# Designing a minibinder against FlgD

The target is the flagellin biosynthesis protein FlgD from Flavobacteriales.

Target sequence: MKYFKTLALIIIGSLSLSSFNTNTAYKCLIQMKNYSGEGAYVVISVLDEADNYVETLHVRGEDTEWYHDIDQWWDFYGKTRPSLDGKTGATIAGGRRAVTQFQLQPEWINKGYSLRFETAVEDQAYHLDDVKIKITSQLLEGKTTNGKGFIRFIKLLPL

Starting binder sequence: SEEAQALLDEVEERLREVEARVREAARALREGSMPVPELDEALDDQQEKAWVLLVVLLDQAAKGNTPEIQRLIRRAHASLDTIVELQKRNEARA

Structure prediction before any mutation:
């Protein structure tokens, strides 16, 4: 009796916290265009409504020596260099695909925040807004977004 | 389980549709019967569909890989490889 009431209170409290403060994880499918040469660095960031960098979600490219080539992101990340543990992967070659995962905070959804995908290929180009798209319910339900640089398209799926 | 098998059956049905559309795209490219932008859009659509099916299959394989799942994964990869080949040929026409 006493134990059951205590367990019920714990469950209710956990559900309440989860409902309001739990981030939702998403798979992000990334299909690259058929460029040649080195694999692309891809950096996925959250921007606020005024296009200020809020957070780094994922970095494709493990050689940090080249991170400064991701120009606008480096101006943000390079100042404090928070840990990227669990947020990195290898570069993506032309024609290849990648799946990554990240969490989005509920307060970013339908509030004018954006995802920015910056891309760079060694000895080729840097694309600040390869993908830049508002974080809307449509995006999170799997609306496909075409890239303007090395990315062919991206798509988000719930975990 | 019955639920897992129903999912795989649906994935296979969707994959057969992708395979059919990829064969149609290959024919259109060979015959020159479809403009470059139209064929590019058709290939992009099938690439997205095939990629999603592959992700579903990889999730199922992580829960318990079977010969059926392995065969479907190989078919999805084959379609994706063919799509990339056709995209390159179509882009070379541009």
């Amino acid at each position: 009796m006493k134990y059951f009431k205590t367990l019920a209170l714990i469950i209710i409290g956990s559900l309440s916290l989860s409902s309001f403060n739990t981030n939702t994880a998403y798979k992000c499918l990334i299909q690259m265009k058929n460029y040649s040469g080195e694999g692309a660095y891809v950096v996925i960031s959250v921007l606020d409504e005024a296009d200020n960098y809020v957070e780094t979600l994922h970095v494709r490219g493990e050689d940090t020596e080249w991170y400064h080539d991701i120009d606008q992101w480096w101006d943000f990340y390079g100042k404090t260099r928070p840990s990227l543990d669990g947020k990195t992967g290898a570069t993506i070659a032309g024609g290849r695909r990648a799946v990554t995962q990240f969490q989005l905070q509920p307060e970013w959804i339908n509030k004018g925040y954006s995802l920015r995908f910056e891309t760079a290929v060694e000895d080729q180009a840097y694309h600040l807004d390869d993908v830049k798209i508002k974080i809307t319910s449509q995006l999170l339900e799997g609306k496909t977004t075409n890239g303007k640089g090395f990315i062919r398209f991206i798509k988000l799926l719930p975990l | 389980s019955e639920e897992a098998q129903a999912l795989l059956d649906e994935v296979e049905e969707r994959l057969r549709e992708v395979e059919a559309r990829v064969r149609e795209a290959a024919r259109a490219l060979r015959e020159g019967s479809m403009p470059v932008p139209e064929l590019d859009e058709a290939l992009d659509d099938q690439q997205e569909k095939a990629w999603v099916l592959l992700v579903v299959l990889l999730d199922q394989a992580a829960k318990g890989n079977t010969p059926e799942i392995q065969r479907l994964i190989r078919r999805a990869h084959a379609s994706l490889d063919t799509i990339v080949e056709l995209q390159k040929r179509n882009e070379a026409r541009a």

Every structure and every effect on binding described here is predicted by computation, not measured.

## 1. D44->S, V52->S and E91->Q

The first variant combines D44->S, V52->S and E91->Q, and it ranks far lower than the starting design, which remains the baseline. Binder residues D44, on helix 2, and E91, on helix 3, both form salt bridges with target R152. Afterward, S44 merely rests against that arginine, and Q91 hydrogen-bonds to the backbone of target N34. On helix 2, S52 hydrogen-bonds to target K155, where valine made a packing contact.

Binder W51 also gains contact with target I30 and Q31. The loss of negative charge around R152 probably outweighs these additions, although no single substitution can be blamed.

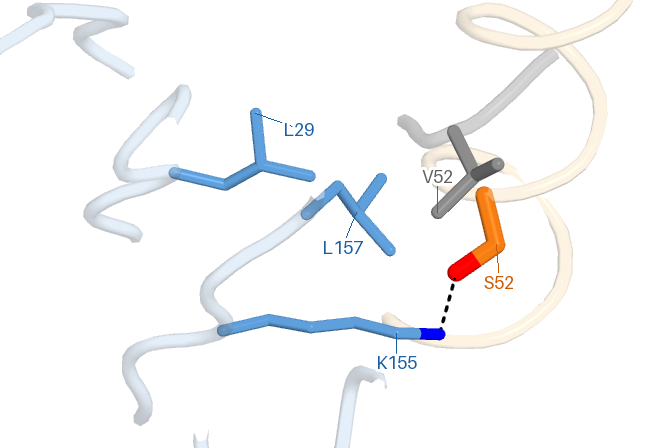
V52->S with target L29, K155 and L157, showing the old side chain in gray, the new one in orange and the target residues in blue. Each close-up shows one of several predicted models, with close polar atoms joined by dashes; the description keeps to bonds found in a majority of the models.

## 2. E91->P

With E91->P alone, the design is predicted to bind far worse, and the baseline stands. The glutamate paired with target R152, whereas the proline variant cannot be placed reliably on the target. Proline removes both the charge and a backbone hydrogen-bond donor, so the cause could be the lost salt bridge, a disturbed end of helix 3, or both.

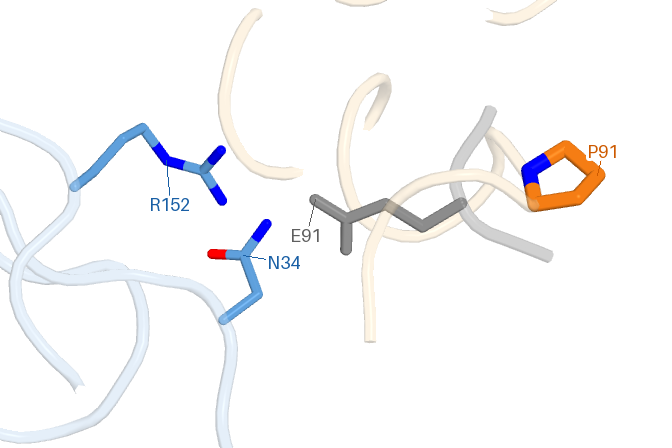
E91->P with target N34 and R152.

## 3. D44->N

The substitution D44->N is predicted to stabilize the complex. On helix 2, the salt bridge from aspartate to target R152 becomes a hydrogen bond from asparagine, a neutral residue of similar size.

Binder D40 and E91 already pair with this arginine, so an amide may keep a useful polar contact while easing the crowding of negative charges. Evidently position 44 need not be acidic, which suggests that losing its charge does not by itself explain variant 1. N44 is carried forward in the new baseline.

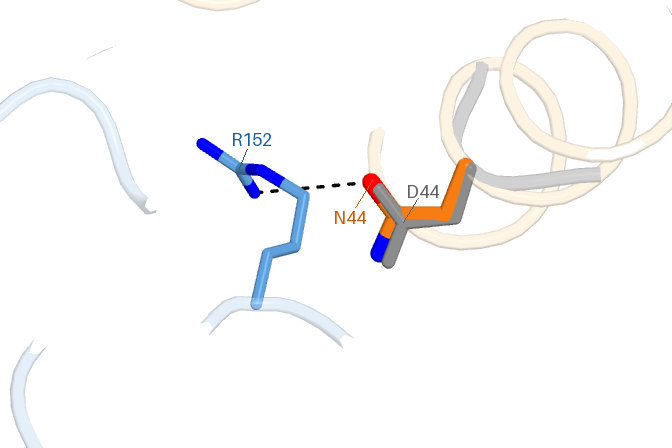
D44->N with target R152.

## 4. W51->F, D59->E and V84->T

Together, W51->F, D59->E and V84->T give what is expected to be a stronger binder. On helix 2, W51 lies against target L29, R97, V99 and F153, all in strands. F51 keeps these partners and adds target I30 and Q31, perhaps because its smaller ring settles more closely onto the sheet.

Farther along that helix, E59 preserves the salt bridge to target K27 with a longer side chain. On helix 3, T84 only grazes target N34, G95 and R97, as valine did. The phenylalanine changes the contacts most, but its contribution cannot be separated from the others. All three substitutions join N44 in the baseline.

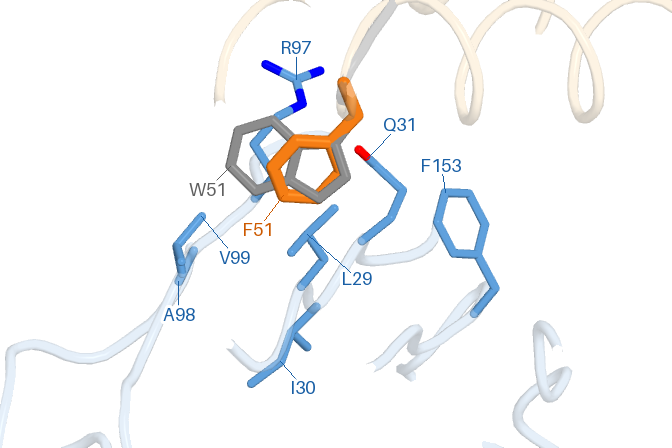
W51->F with target L29, I30, Q31, R97, V99 and F153, the old binder overlaid on the new pose.

## 5. E10->R

Introducing E10->R leaves the ranking essentially unchanged. Neither side chain at this helix 1 position makes a lasting contact with the target, which probably explains why even a charge reversal is tolerated. The baseline keeps E10.

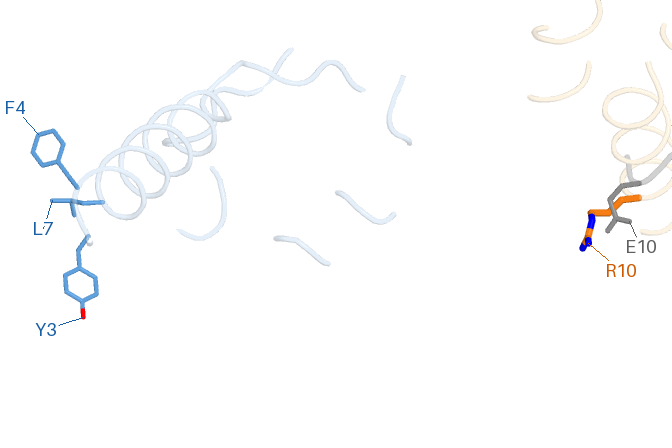
E10->R with target Y3, F4 and L7.

## 6. E10->K, Q47->D and T84->S

A variant carrying E10->K, Q47->D and T84->S ranks lower and is set aside. Binder position 10 stays out of the interface. On helix 2, Q47 lies against target Q31; D47 keeps that contact, touches target F153 and forms a salt bridge with target R97. Binder S84 hydrogen-bonds to R97 too, where threonine only brushed it.

However, the hydrogen bonds from binder N44 to target R152 and from binder Q87 to target N34 disappear. One reading is that engaging R97 in this way comes at the expense of more useful polar contacts nearby.

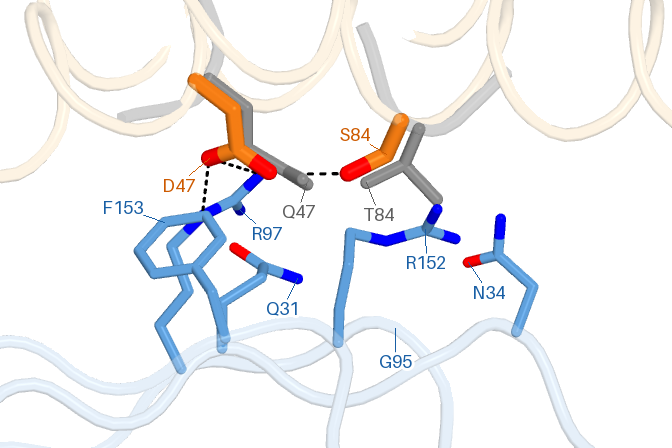
Q47->D and T84->S with target Q31, N34, G95, R97, R152 and F153.

## 7. A6->R, E24->A and L58->K

The combination of A6->R, E24->A and L58->K is predicted to bind about as well as the baseline. Positions 6 and 24 on helix 1 and position 58 on helix 2 have no consistent target partner before or after. Binder E59 gains a packing contact with target K27, but neither this nor the added positive charge brings an evident benefit. None of the substitutions is kept.

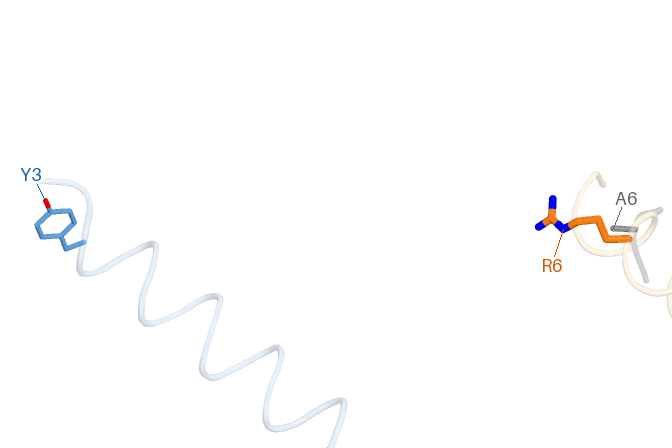
A6->R with target Y3.

## 8. A6->E, E10->V and L80->F

With A6->E, E10->V and L80->F, the predicted stability of the complex hardly moves, and the baseline is retained. Both helix 1 positions remain outside the interface. On helix 3, F80 leans against target R97 just as leucine did. The ring finds no further partner, suggesting that either hydrophobic side chain can serve here.

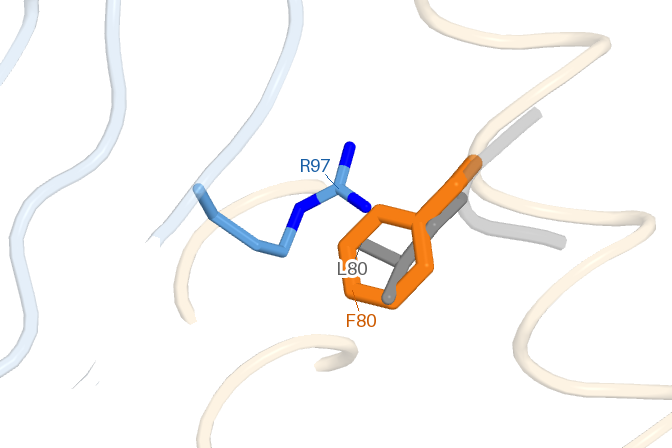
L80->F with target R97.

## 9. E59->R

The substitution E59->R is predicted to destabilize the complex severely. The salt bridge from helix 2 to target K27 is lost, the arginine hydrogen-bonds instead to the backbone of target P158, and the binder shifts on the target.

A positive side chain facing lysine would replace attraction with repulsion, which may drive the move. Since aspartate and glutamate both make the bridge, negative charge appears to be what this position needs. E59 stays.

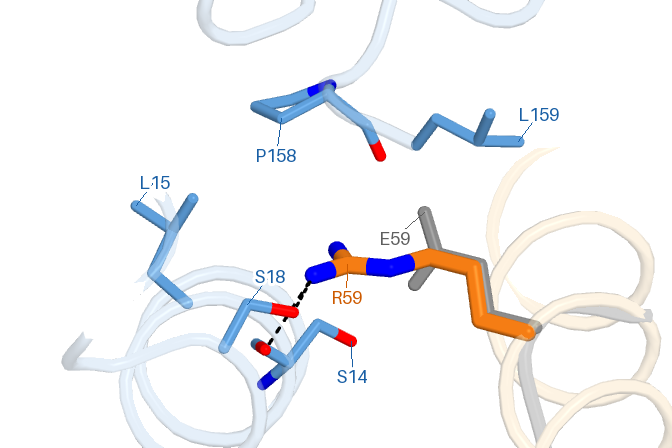
E59->R with target S14, L15, S18, P158 and L159, the old binder overlaid on the new pose.

## 10. E10->N

The E10->N variant ranks about level with the baseline and is not adopted. Like the glutamate it replaces, asparagine forms no persistent contact with the target. Acidic, basic and neutral residues have now given similar results at this helix 1 site.

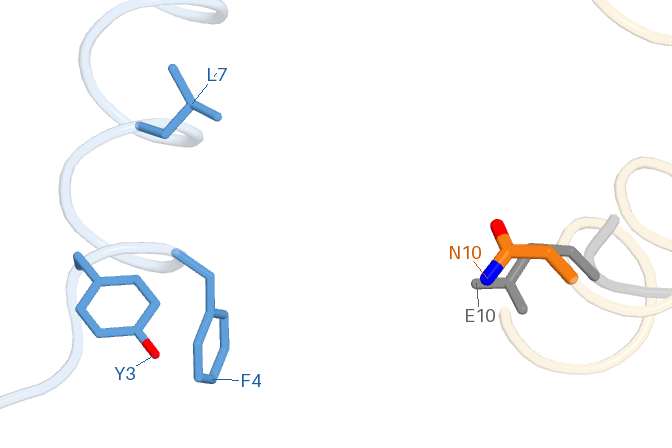
E10->N with target Y3, F4 and L7.

## 11. V56->A

After V56->A, the binder is expected to be neither stronger nor weaker. Although position 56 is on helix 2, neither valine nor alanine engages the target consistently, so the lost bulk seems dispensable. Binder E59 again picks up packing against target K27 without apparent benefit. The baseline retains valine.

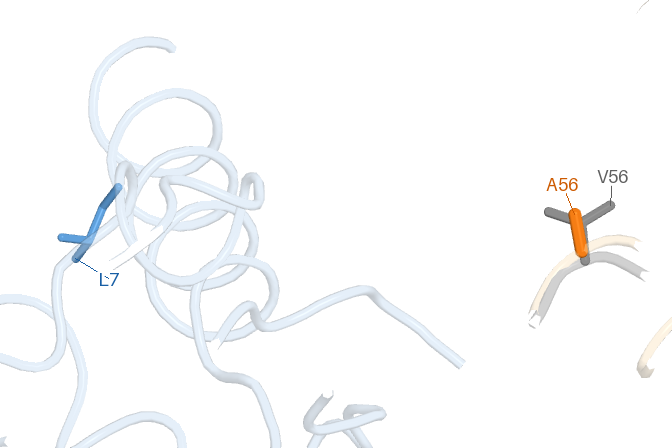
V56->A with target L7.

## 12. V18->L, Q47->D and F51->L

Combining V18->L, Q47->D and F51->L yields a design predicted to bind far worse, and it is discarded. Position 18 on helix 1 stays clear of the target. Binder L51 still reaches target L29 and R97 but loses the ring's contacts with I30, Q31, V99 and F153, while binder V55 loses touch with L29.

As in variant 6, D47 bridges to target R97, and the hydrogen bonds made by binder N44 and Q87 vanish. New ones link binder T84 and the L80 backbone to R97, and binder E91 to target N34, without rescuing the design. The larger setback here suggests that the aromatic ring matters, although F51->L is not tested alone.

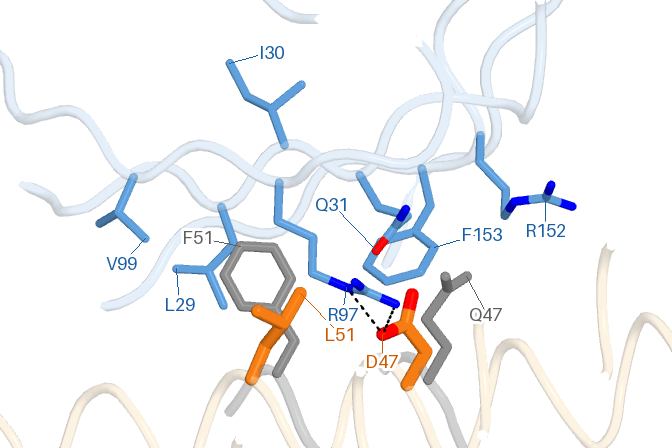
F51->L and Q47->D with target L29, I30, Q31, R97, V99, R152 and F153.

## 13. V56->A, L80->F and E91->R

The variant with V56->A, L80->F and E91->R ranks far below the baseline, which is kept. A56 has no regular target partner, and F80 still rests against target R97. Binder R91, however, gives up the salt bridge to target R152 and only skims target N34. The binder changes position, and its D40 also loses its bridge to R152.

Because V56->A and L80->F were tolerated in variants 11 and 8, E91->R is the likely cause, plausibly through repulsion between the arginines. Variants 1 and 2 also removed this glutamate and ranked far lower.

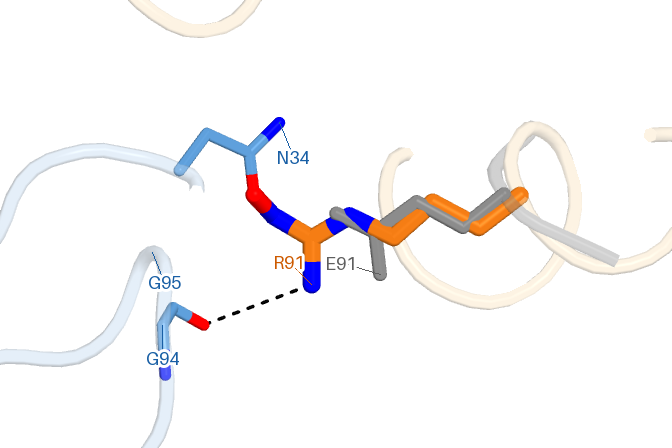
E91->R with target N34, G94 and G95, the old binder overlaid on the new pose.

## 14. A6->E, E10->R and K88->R

Making A6->E, E10->R and K88->R has little effect on predicted binding, so the baseline holds. The helix 1 residues again find no steady partner. On helix 3, R88 lies against target N34 as lysine did, consistent with one long, basic side chain standing in for another.

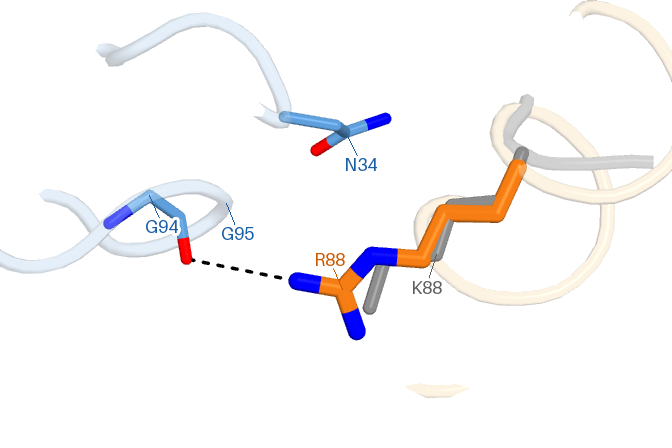
K88->R with target N34, G94 and G95.

## 15. D40->E, Q47->M and I69->T

Taken together, D40->E, Q47->M and I69->T rank about the same as the baseline and are not carried forward. On helix 2, E40 loses the salt bridge that aspartate made with target R152, while M47 keeps contact with target Q31 and adds F153. Position 69 on helix 3 is outside the interface in both designs. Either the D40 bridge contributes little or the other substitutions offset its loss.

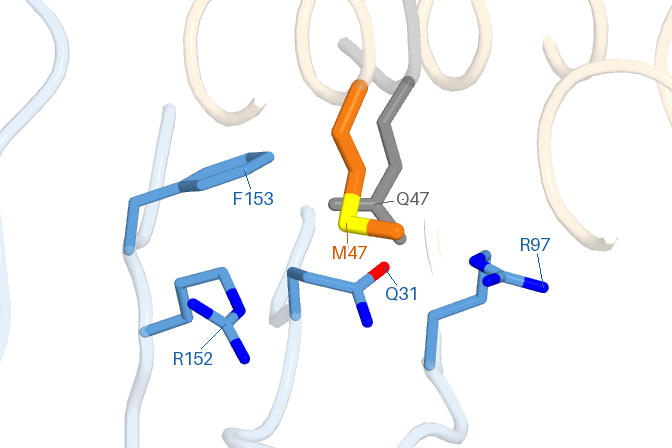
Q47->M with target Q31, R97, R152 and F153.

## 16. Q47->M

On its own, Q47->M is predicted neither to stabilize nor to destabilize the complex, and Q47 stays. Methionine again extends the contact from target Q31 to F153, with no evident gain. It is therefore unlikely to have hidden a large penalty in variant 15, which suggests that binder D40 matters less than E91 as a partner for target R152.

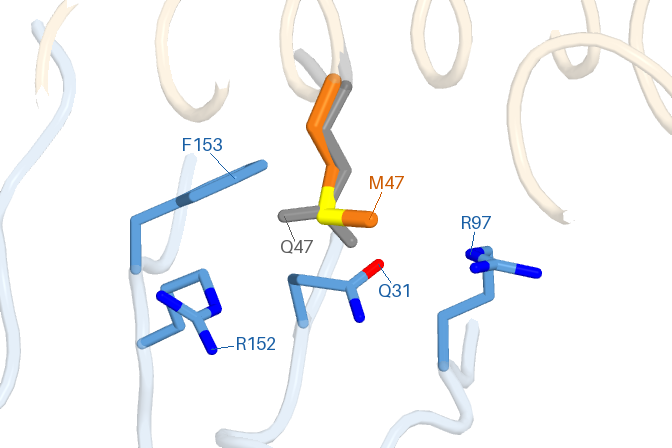
Q47->M alone, with target Q31, R97, R152 and F153.

## 17. L53->E

The design with L53->E is expected to bind much like the baseline. Neither leucine nor glutamate at this helix 2 position holds a contact with the target, so the new charge probably leaves the interface undisturbed. The substitution is not kept.

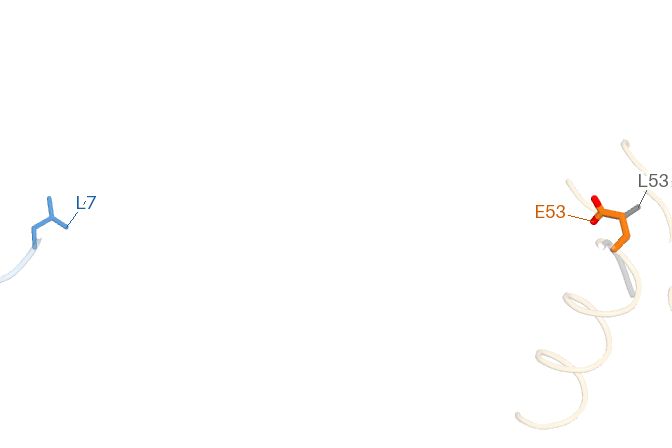
L53->E with target L7.

## 18. A6->R

By itself, A6->R makes no appreciable difference to the ranking, and alanine is retained. Despite its length, arginine on helix 1 establishes no more of a target contact than alanine does, in agreement with variant 7.

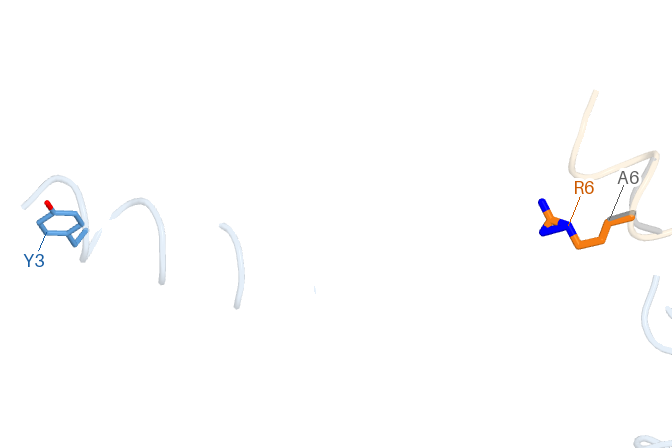
A6->R alone, with target Y3.

## The best design and what FlgD wants from a binder

Variant 4 is the best design overall, carrying D44->N, W51->F, D59->E and V84->T. It ranks far higher than the starting design, and its interface is predicted with confidence.

Final binder sequence: SEEAQALLDEVEERLREVEARVREAARALREGSMPVPELDEALNDQQEKAFVLLVVLLEQAAKGNTPEIQRLIRRAHASLDTITELQKRNEARA

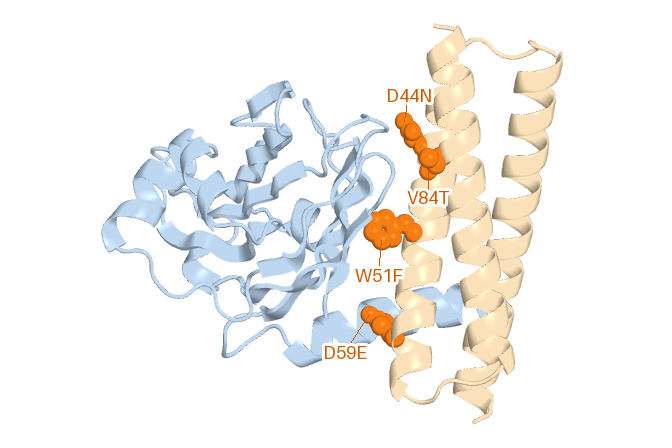
The whole final complex, with the target in pale blue, the binder in pale orange and the side chains that differ from the start as orange spheres.

The predictions favor an aromatic center flanked by acids that meet the target's basic residues. At binder position 51, phenylalanine spreads across the target strands around L29, V99 and F153; tryptophan and especially leucine cover less of this patch. Position 59 favors an acid facing target K27, and position 91 a glutamate facing target R152. Beside the same arginine, position 44 does better with neutral asparagine than with aspartate.

Around this core, binder E48 pairs with target K155 and hydrogen-bonds to T144, binder V52 and V55 supply nonpolar packing, and binder Q87 hydrogen-bonds to target N34. No variant isolates these residues, so their value is inferred from the structure. The predictions accept glutamine or methionine at binder position 47, leucine or phenylalanine at 80, and lysine or arginine at 88. Changes at positions outside the interface, such as 6, 10, 53 and 56, offer no predicted gain.

The predictions argue against arginine at 59 or 91 and proline at 91. Less certainly, since they appear only in combinations, aspartate at 47, leucine at 51 and glutamine at 91 are also disfavored. Overall, the higher-ranking designs preserve the aromatic contact and the salt bridges from positions 59 and 91, and new hydrogen bonds do not appear to make up for losing them.